The binder covers a patch of loops and a short helical stretch on a 2Fe-2S iron-sulfur cluster binding domain-containing protein from Actinomycetes. The loops present methionine, leucine, phenylalanine and cysteine among polar residues, while the helical edge is charged and mostly acidic.

Target sequence: MAAFNVVLRRSGRVVRVPPDESVLEALLGAGVRVDSMCHNGLCGTCQTRVVSGHVDHRDSFLTDEERTGNQFMMLCVSRAVDGSDIVLDL

The starting design is a helical minibinder of 94 residues: PTLKERALRVFKEDPNKGQILAYLMALRRLNRLRKKKNDPGIERNIKLAMKHLKEYVKKGDKKSKKLFDKLVKNIDDPDKASKNIDEFIDYLLN

Structure prediction before any mutation:
């Protein structure tokens, strides 16, 4: 898996997501408040709006249509496609 | 407080009960969506959520187990599932 950056639109912060961490883990480690419960992509608690960027959706919460629409991602399991940056509404 | 906020409080106090509640909320959403659209991901996600819910219900109280057994019987009927899911959520919140 490739590393990538997550840009937090509301704060302007940039958080690096290493290949061995989830977006959720990287954000929590950087002190960003994000709700979570299952950490396995099923419950939807970590669902976050995507402002821009191409997401590799690995969740079991969104519909196939919603994944194609690329408006939300599950931070606990989903990643950027090909190491490109993602901008989140955080 | 919102349903999500109530669920997070339950999770903090009783992680197993909170996890049951989290999967029920996911099922409630998926059940509503399958009434409106024919999306193969919905049924796949329902099956996965039921599988995980079962594991947490095994550690739950007798009423949770009874409500889950009823849900298993009703899950293929969206209207019956909806009533069962709402009853189960209400039980866990009160």
């Amino acid at each position: 898996m490739a590393a990538f950056n997550v840009v937090l639109r509301r704060s302007g912060r940039v958080v690096r997501v290493p290949p061995d961490e989830s977006v959720l883990e990287a954000l929590l480690g950087a002190g960003v408040r994000v709700d979570s419960m299952c950490h396995n992509g099923l419950c939807g608690t970590c669902q976050t709006r995507v402002v821009s960027g191409h997401v590799d959706h690995r969740d079991s919460f969104l519909t196939d249509e919603e994944r194609t629409g690329n408006q939300f991602m599950m931070l606990c399991v989903s990643r950027a496609v090909d190491g490109s940056d993602i901008v989140l509404d955080l | 407080p919102t349903l999500k906020e109530r669920a997070l409080r339950v999770f903090k106090e009783d992680p197993n009960k909170g996890q049951i509640l989290a999967y029920l909320m996911a099922l409630r959403r998926l059940n509503r969506l399958r009434k409106k659209k024919n999306d193969p991901g919905i049924e796949r996600n329902i099956k996965l959520a039921m599988k995980h819910l079962k594991e947490y219900v095994k550690k739950g109280d007798k009423k949770s187990k009874k409500l889950f057994d009823k849900l298993v019987k009703n899950i293929d009927d969206p209207d019956k599932a909806s009533k069962n899911i709402d009853e189960f959520i209400d039980y866990l919140l009160n």

All structures and binding outcomes here are predicted rather than measured. Each round edits the best design so far, called the reference, and is compared with it. Edited positions always belong to the binder.

Round 1 changes phenylalanine 11 to glutamine in helix 1. This variant is predicted to bind much more strongly than the starting design. Both side chains rest against target Met37, but Gln11 also hydrogen bonds to the backbone of target Ser36. Binder Gln19 trades its contact with target Cys38 for a hydrogen bond to the Met37 backbone. An amide probably suits this site because it can pair with the loop's backbone while still covering the methionine. The variant becomes the reference.

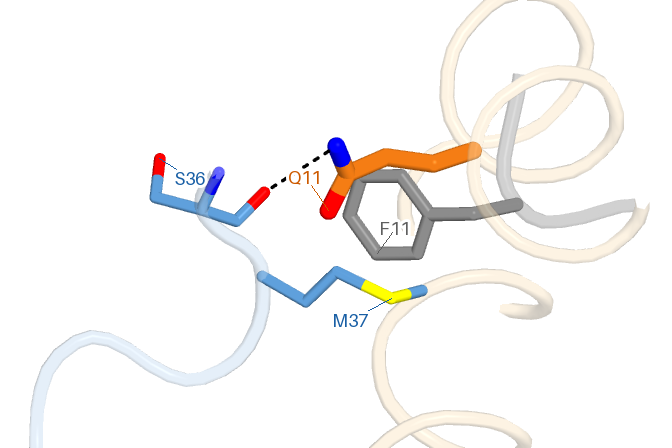
Phenylalanine 11 to glutamine, with the old side chain in gray, the new one in orange, and target Ser36 and Met37 in blue. Dashes in these pictures mark polar contacts in a single prediction; only those that persist from model to model count as bonds in the text.

Round 2 changes arginine 29 to histidine in helix 2. For this edit, the model expects binding to rise. His29 keeps the arginine's packing against target Phe61 and its hydrogen bond to that residue's backbone, but gives up a salt bridge to target Glu66. Binder Leu33 now meets target Thr63. A compact fit may be worth more here than the charge pair. His29 is carried forward.

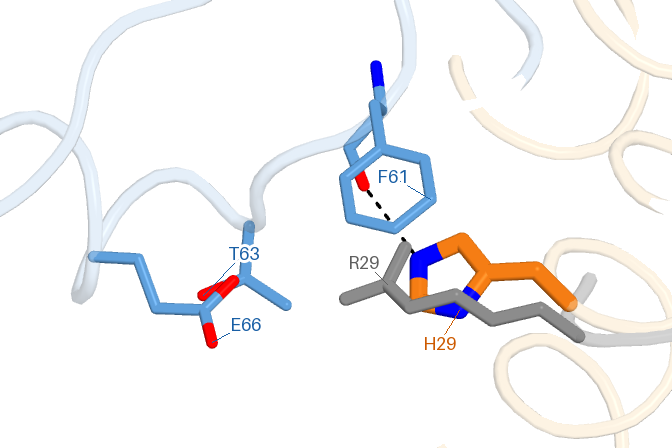
Arginine 29 to histidine, with target Phe61, Thr63 and Glu66.

Round 3 changes alanine 49 to phenylalanine in helix 3. Compared with the reference, this produces much looser predicted binding. Ala49 only grazes target Leu42, and the variant cannot be placed on the target with confidence, so its contacts are unknown. There may simply be no room for a ring. Ala49 stays.

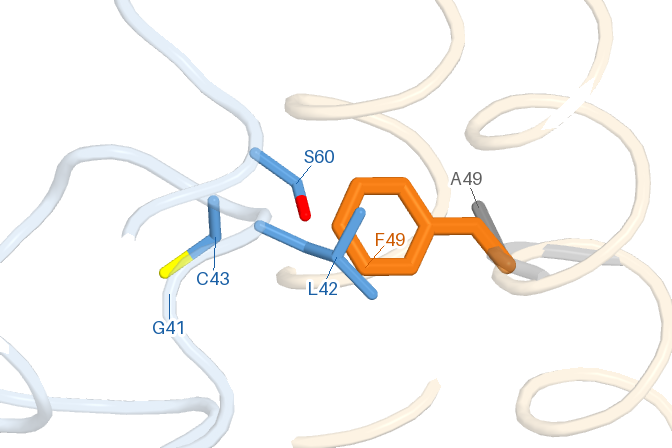
Alanine 49 to phenylalanine, laid onto the reference's pose, with target Gly41, Leu42, Cys43 and Ser60.

Round 4 changes leucine 30 to phenylalanine in helix 2. With this edit in place, modelled binding is about the same as for the reference. The ring settles against target Leu42 and Ser60, which the leucine hardly reaches, but binder Asn45 stops packing against Ser60. The gain and loss may cancel, and the reference is unchanged.

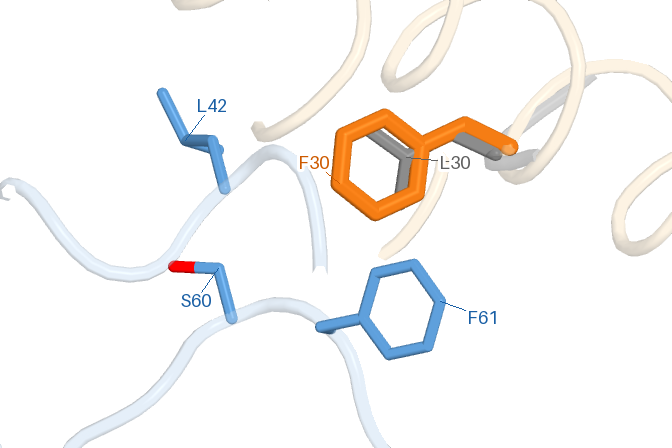
Leucine 30 to phenylalanine, with target Leu42, Ser60 and Phe61.

Round 5 combines leucine 30 to phenylalanine with glycine 41 to lysine in helix 3. The pair is predicted to benefit binding. Phe30 again lies against target Leu42 and Ser60. Where Gly41 has no lasting contact in the reference, Lys41 forms a salt bridge with target Asp64, despite the nearby positive charge of target Arg67. Since Phe30 alone is neutral, the gain probably comes from the lysine, by itself or together with the ring. Both edits enter the reference.

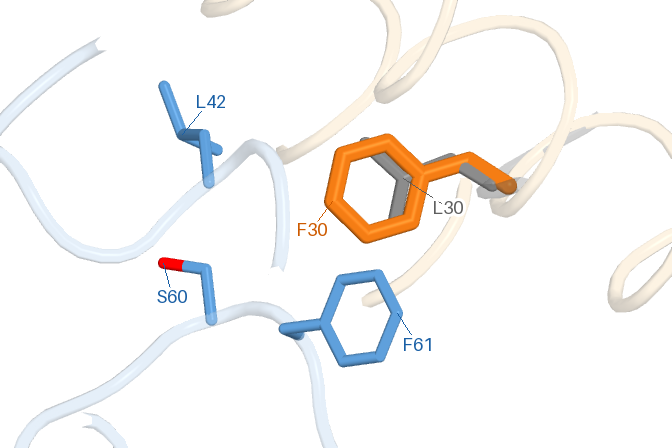
Leucine 30 to phenylalanine in the paired variant, with target Leu42, Ser60 and Phe61.

Round 6 changes leucine 8 to histidine in helix 1 and lysine 41 to methionine. Following these edits, the modelled complex shows greatly impaired binding. Leu8 sits against target Asp35 and Met37, whereas His8 only brushes that loop. Uncharged Met41 loses the salt bridge to target Asp64 and finds no stable replacement. Either loss could matter, and neither edit is kept.

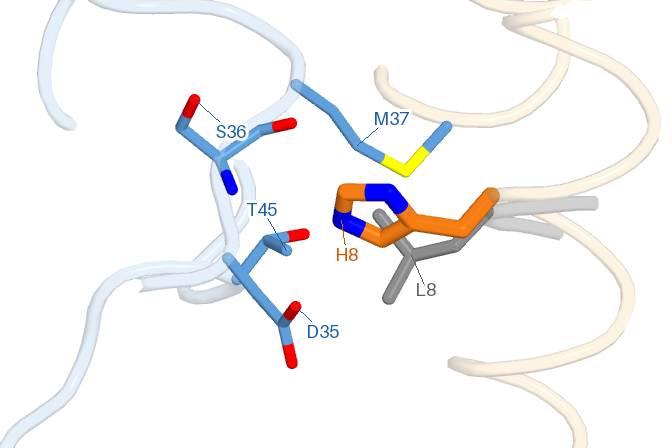
Leucine 8 to histidine, with target Asp35, Ser36, Met37 and Thr45.

Round 7 changes alanine 26 to serine in helix 2. The variant is expected to bind on par with the reference. Ala26 nestles against target Leu42 and Cys43. Ser26 stays against Leu42 and hydrogen bonds to both backbones, while binder Lys37 loses its salt bridge to target Glu65. The new bonds may do little more than repay the cost of stripping water from the hydroxyl. Ala26 stays.

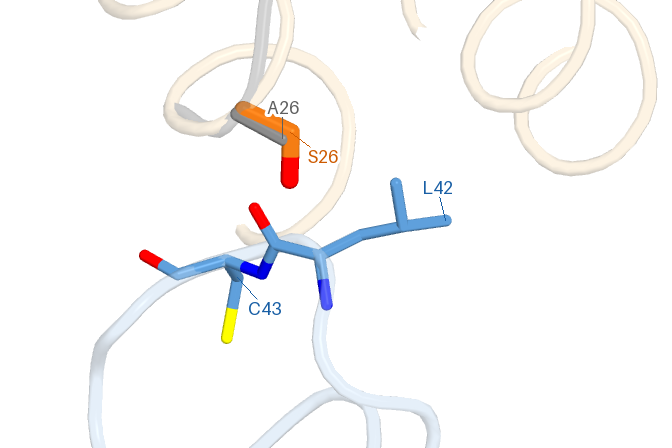
Alanine 26 to serine, with target Leu42 and Cys43.

Round 8 pairs leucine 8 to histidine with tyrosine 23 to threonine in helix 2. The model expects binding to fall sharply. Tyr23 spans target Cys38, Asn40 and Leu42 and hydrogen bonds to Asn40, while Leu8 covers target Asp35 and Met37. Neither replacement holds a contact, the threonine probably being too short. His8 is shared with round 6 but is not tested alone, so its part in the loss is uncertain. Both edits are dropped.

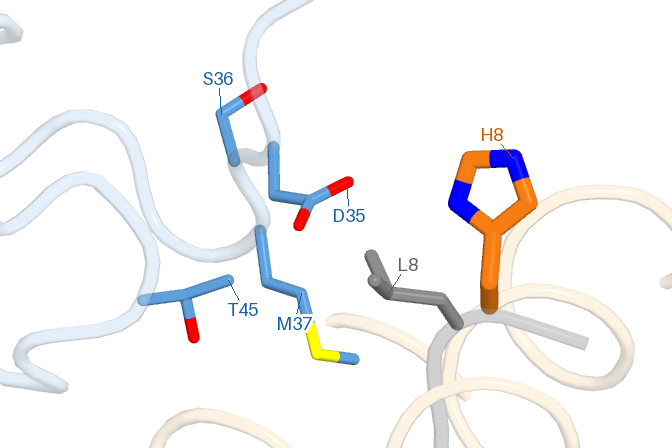
Leucine 8 to histidine, shown beside target Asp35, Ser36, Met37 and Thr45.

Round 9 changes glutamine 11 to tryptophan. This produces looser computed binding than the reference. Trp11 still leans on target Met37, but the hydrogen bond to the backbone of target Ser36 disappears, as does the contact of binder Ala22 with target Cys38. This supports the idea that a well-placed polar group matters more here than aromatic bulk. Gln11 stays.

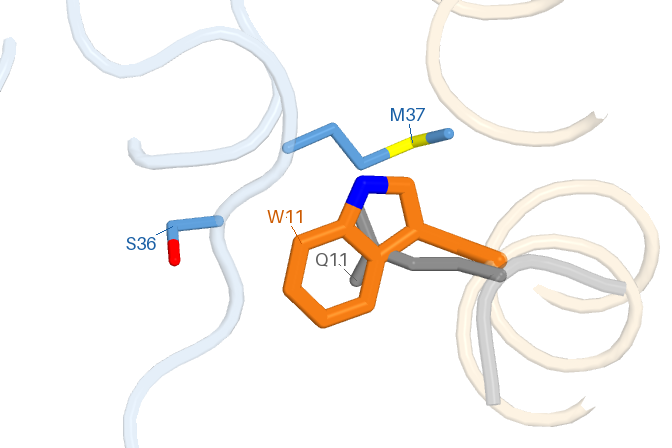
Glutamine 11 to tryptophan, with target Ser36 and Met37.

Round 10 changes alanine 22 to isoleucine in helix 2. With isoleucine in place, predicted binding is much weaker than for the reference. Ala22 fits against target Met37, Cys38 and Cys43, and Ile22 loses Cys38. Binder Ala7, Gln11 and Tyr23 each lose a contact with the same loop, suggesting that the branched side chain wedges the surfaces apart. The edit is dropped.

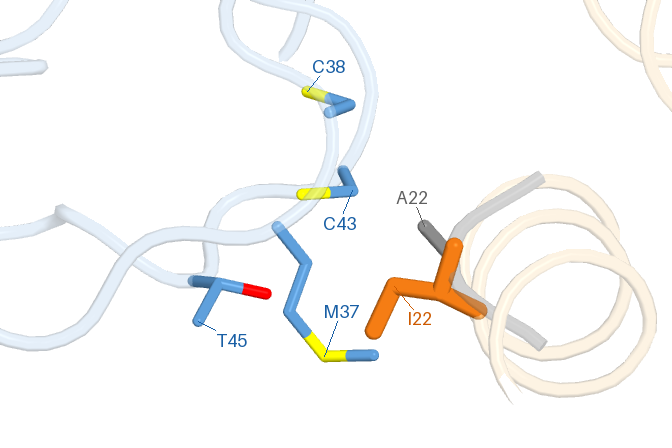
Alanine 22 to isoleucine, with target Met37, Cys38, Cys43 and Thr45.

Round 11 changes lysine 37 to glycine in a loop and valine 72 to isoleucine in helix 4. For predicted binding, the pair is neutral. Gly37 gives up the salt bridge to target Glu65, neither residue at position 72 engages the target, and binder Phe30 gains contact with target Phe61. That salt bridge appears dispensable, as exposed charge pairs often are. The reference stands.

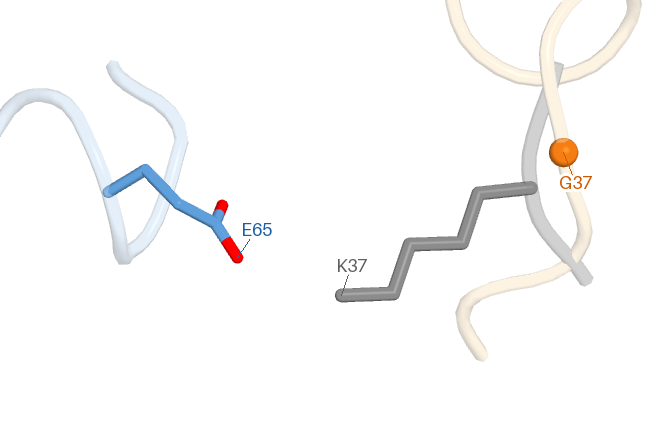
Lysine 37 to glycine, with target Glu65.

Round 12 changes methionine 25 to arginine in helix 2. Following the edit, the modelled complex shows essentially unchanged binding. Met25 skims target Met37 and Thr45, while Arg25 hydrogen bonds to Thr45. Binder His52 gains a hydrogen bond to target Asn40, but binder Lys4 loses its hold on Thr45, so one partner seems to replace another. Met25 stays.

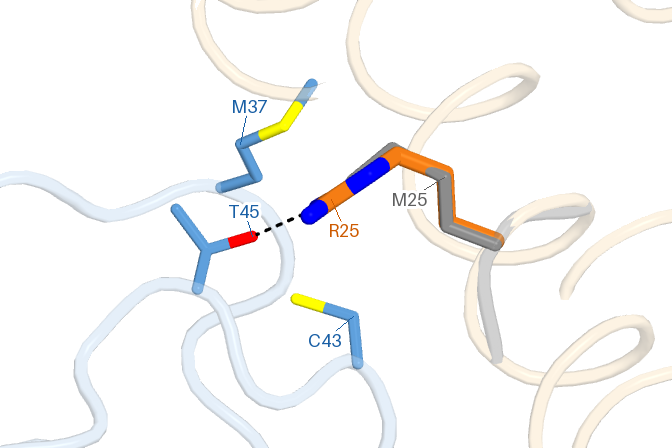
Methionine 25 to arginine, with target Met37, Cys43 and Thr45.

Round 13 changes leucine 8 to lysine. The variant is predicted to show weaker binding than the reference. Lys8 remains against target Asp35 and adds a salt bridge to it, but no longer covers target Met37. As the histidine variants also suggest, nonpolar contact with the methionine seems to be this position's main job. Leu8 stays.

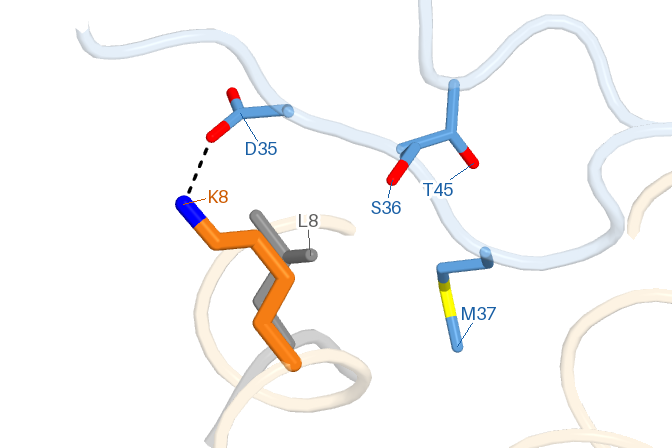
Leucine 8 to lysine, with target Asp35, Ser36, Met37 and Thr45.

Round 14 changes histidine 29 to lysine and, in helix 3, asparagine 45 to lysine. The model expects binding to fall steeply. Lys29 keeps the contacts with target Phe61 and forms a salt bridge to target Glu66. Lys45 keeps the hydrogen bond to the target backbone at Ser60 and adds one at Leu62, but brings its charge near target Arg67. Binder Ala22, Ala26 and Phe30 all lose some packing. Repulsion and a poorer fit are both plausible, and the two edits cannot be separated. Neither is kept.

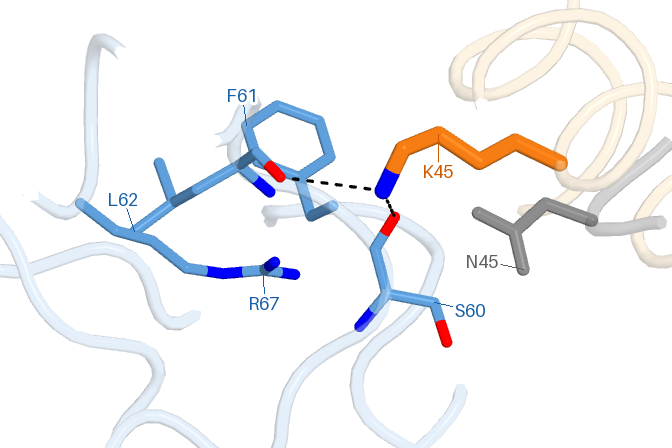
Asparagine 45 to lysine, with target Ser60, Phe61, Leu62 and Arg67.

Round 15 changes leucine 21 to tyrosine in helix 2. Compared with the reference, this produces looser predicted binding. Tyr21 presses on target Met37, which Leu21 scarcely reaches, but binder Ala7 loses Met37 and binder Lys4 loses target Thr45. The larger ring may gain its contact by nudging helix 1 aside. Leu21 stays.

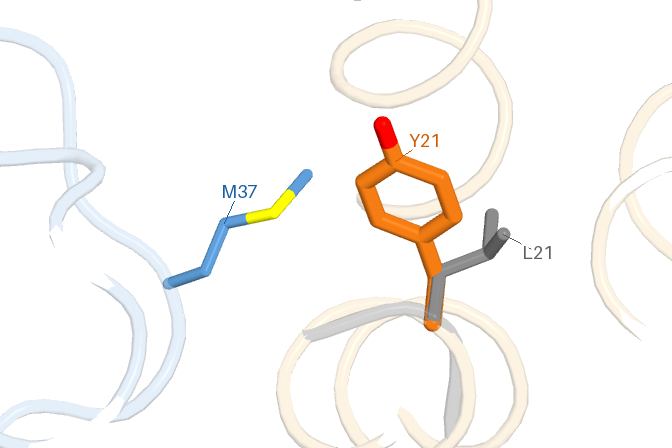
Leucine 21 to tyrosine, with target Met37.

Round 16 changes alanine 7 to methionine and glutamine 11 to phenylalanine, both in helix 1. With these in place, computed binding is weaker than for the reference. Both positions still touch target Met37, but the hydrogen bond to the backbone of target Ser36 is gone. That loss fits rounds 1 and 9, though the effect of Met7 itself is unknown. Both edits are dropped.

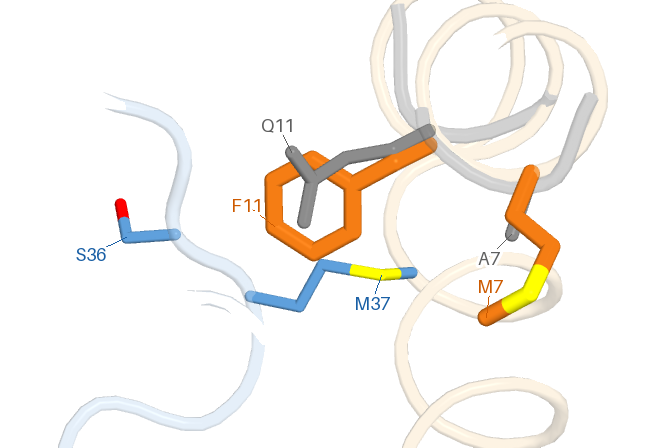
Glutamine 11 to phenylalanine and alanine 7 to methionine, with target Ser36 and Met37.

Round 17 changes histidine 52 to glutamate in helix 3. The edit is expected to be neutral for binding. Both side chains make only glancing contact with target Asn40 and Leu42, so the position is probably too peripheral for the new charge to matter. His52 stays.

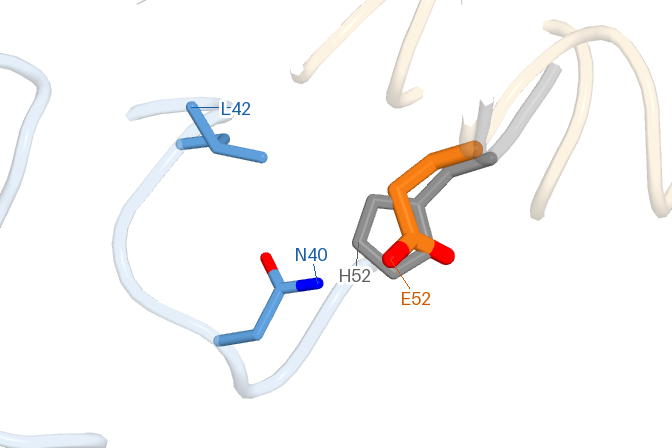
Histidine 52 to glutamate, with target Asn40 and Leu42.

The best design overall is the one from round 5, carrying phenylalanine 11 to glutamine, arginine 29 to histidine, leucine 30 to phenylalanine and glycine 41 to lysine. It is predicted to bind far better than the starting design, and its interface is modelled with confidence.

Final sequence: PTLKERALRVQKEDPNKGQILAYLMALRHFNRLRKKKNDPKIERNIKLAMKHLKEYVKKGDKKSKKLFDKLVKNIDDPDKASKNIDEFIDYLLN

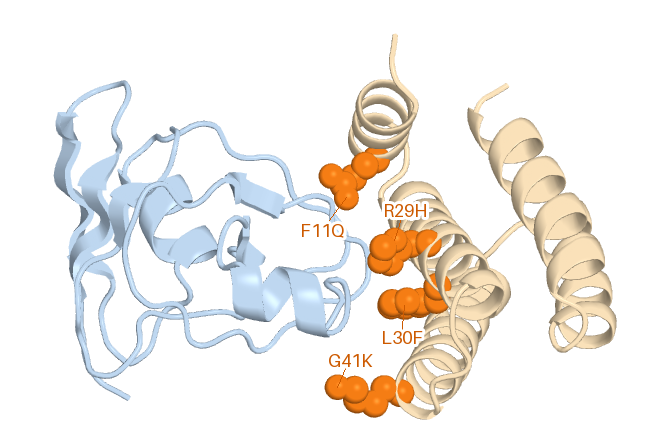
The whole final complex, with the target in pale blue, the binder in pale orange, and side chains that differ from the start as orange spheres.

Against this target, the predictions favor a binder that fits closely around the loop bearing target Met37 and Leu42 and hydrogen bonds to its backbone. On the binder, that means a nonpolar leucine at position 8, glutamine rather than an aromatic residue at 11, a small alanine at 22, and alanine or serine at 26. Binder Tyr23 and Asn45 also appear worth keeping, although each is changed only alongside another edit. Toward the acidic edge, the predictions favor histidine at 29 against target Phe61 and lysine at 41 opposite target Asp64, with Phe30 alongside. Binder positions 25, 37 and 52 tolerate the replacements tried.

The predictions argue against added bulk at binder positions 21, 22 and 49, and possibly against a positive charge at 45. They also discourage trading close packing for a salt bridge: an extra contact seems to help only when the surrounding fit survives.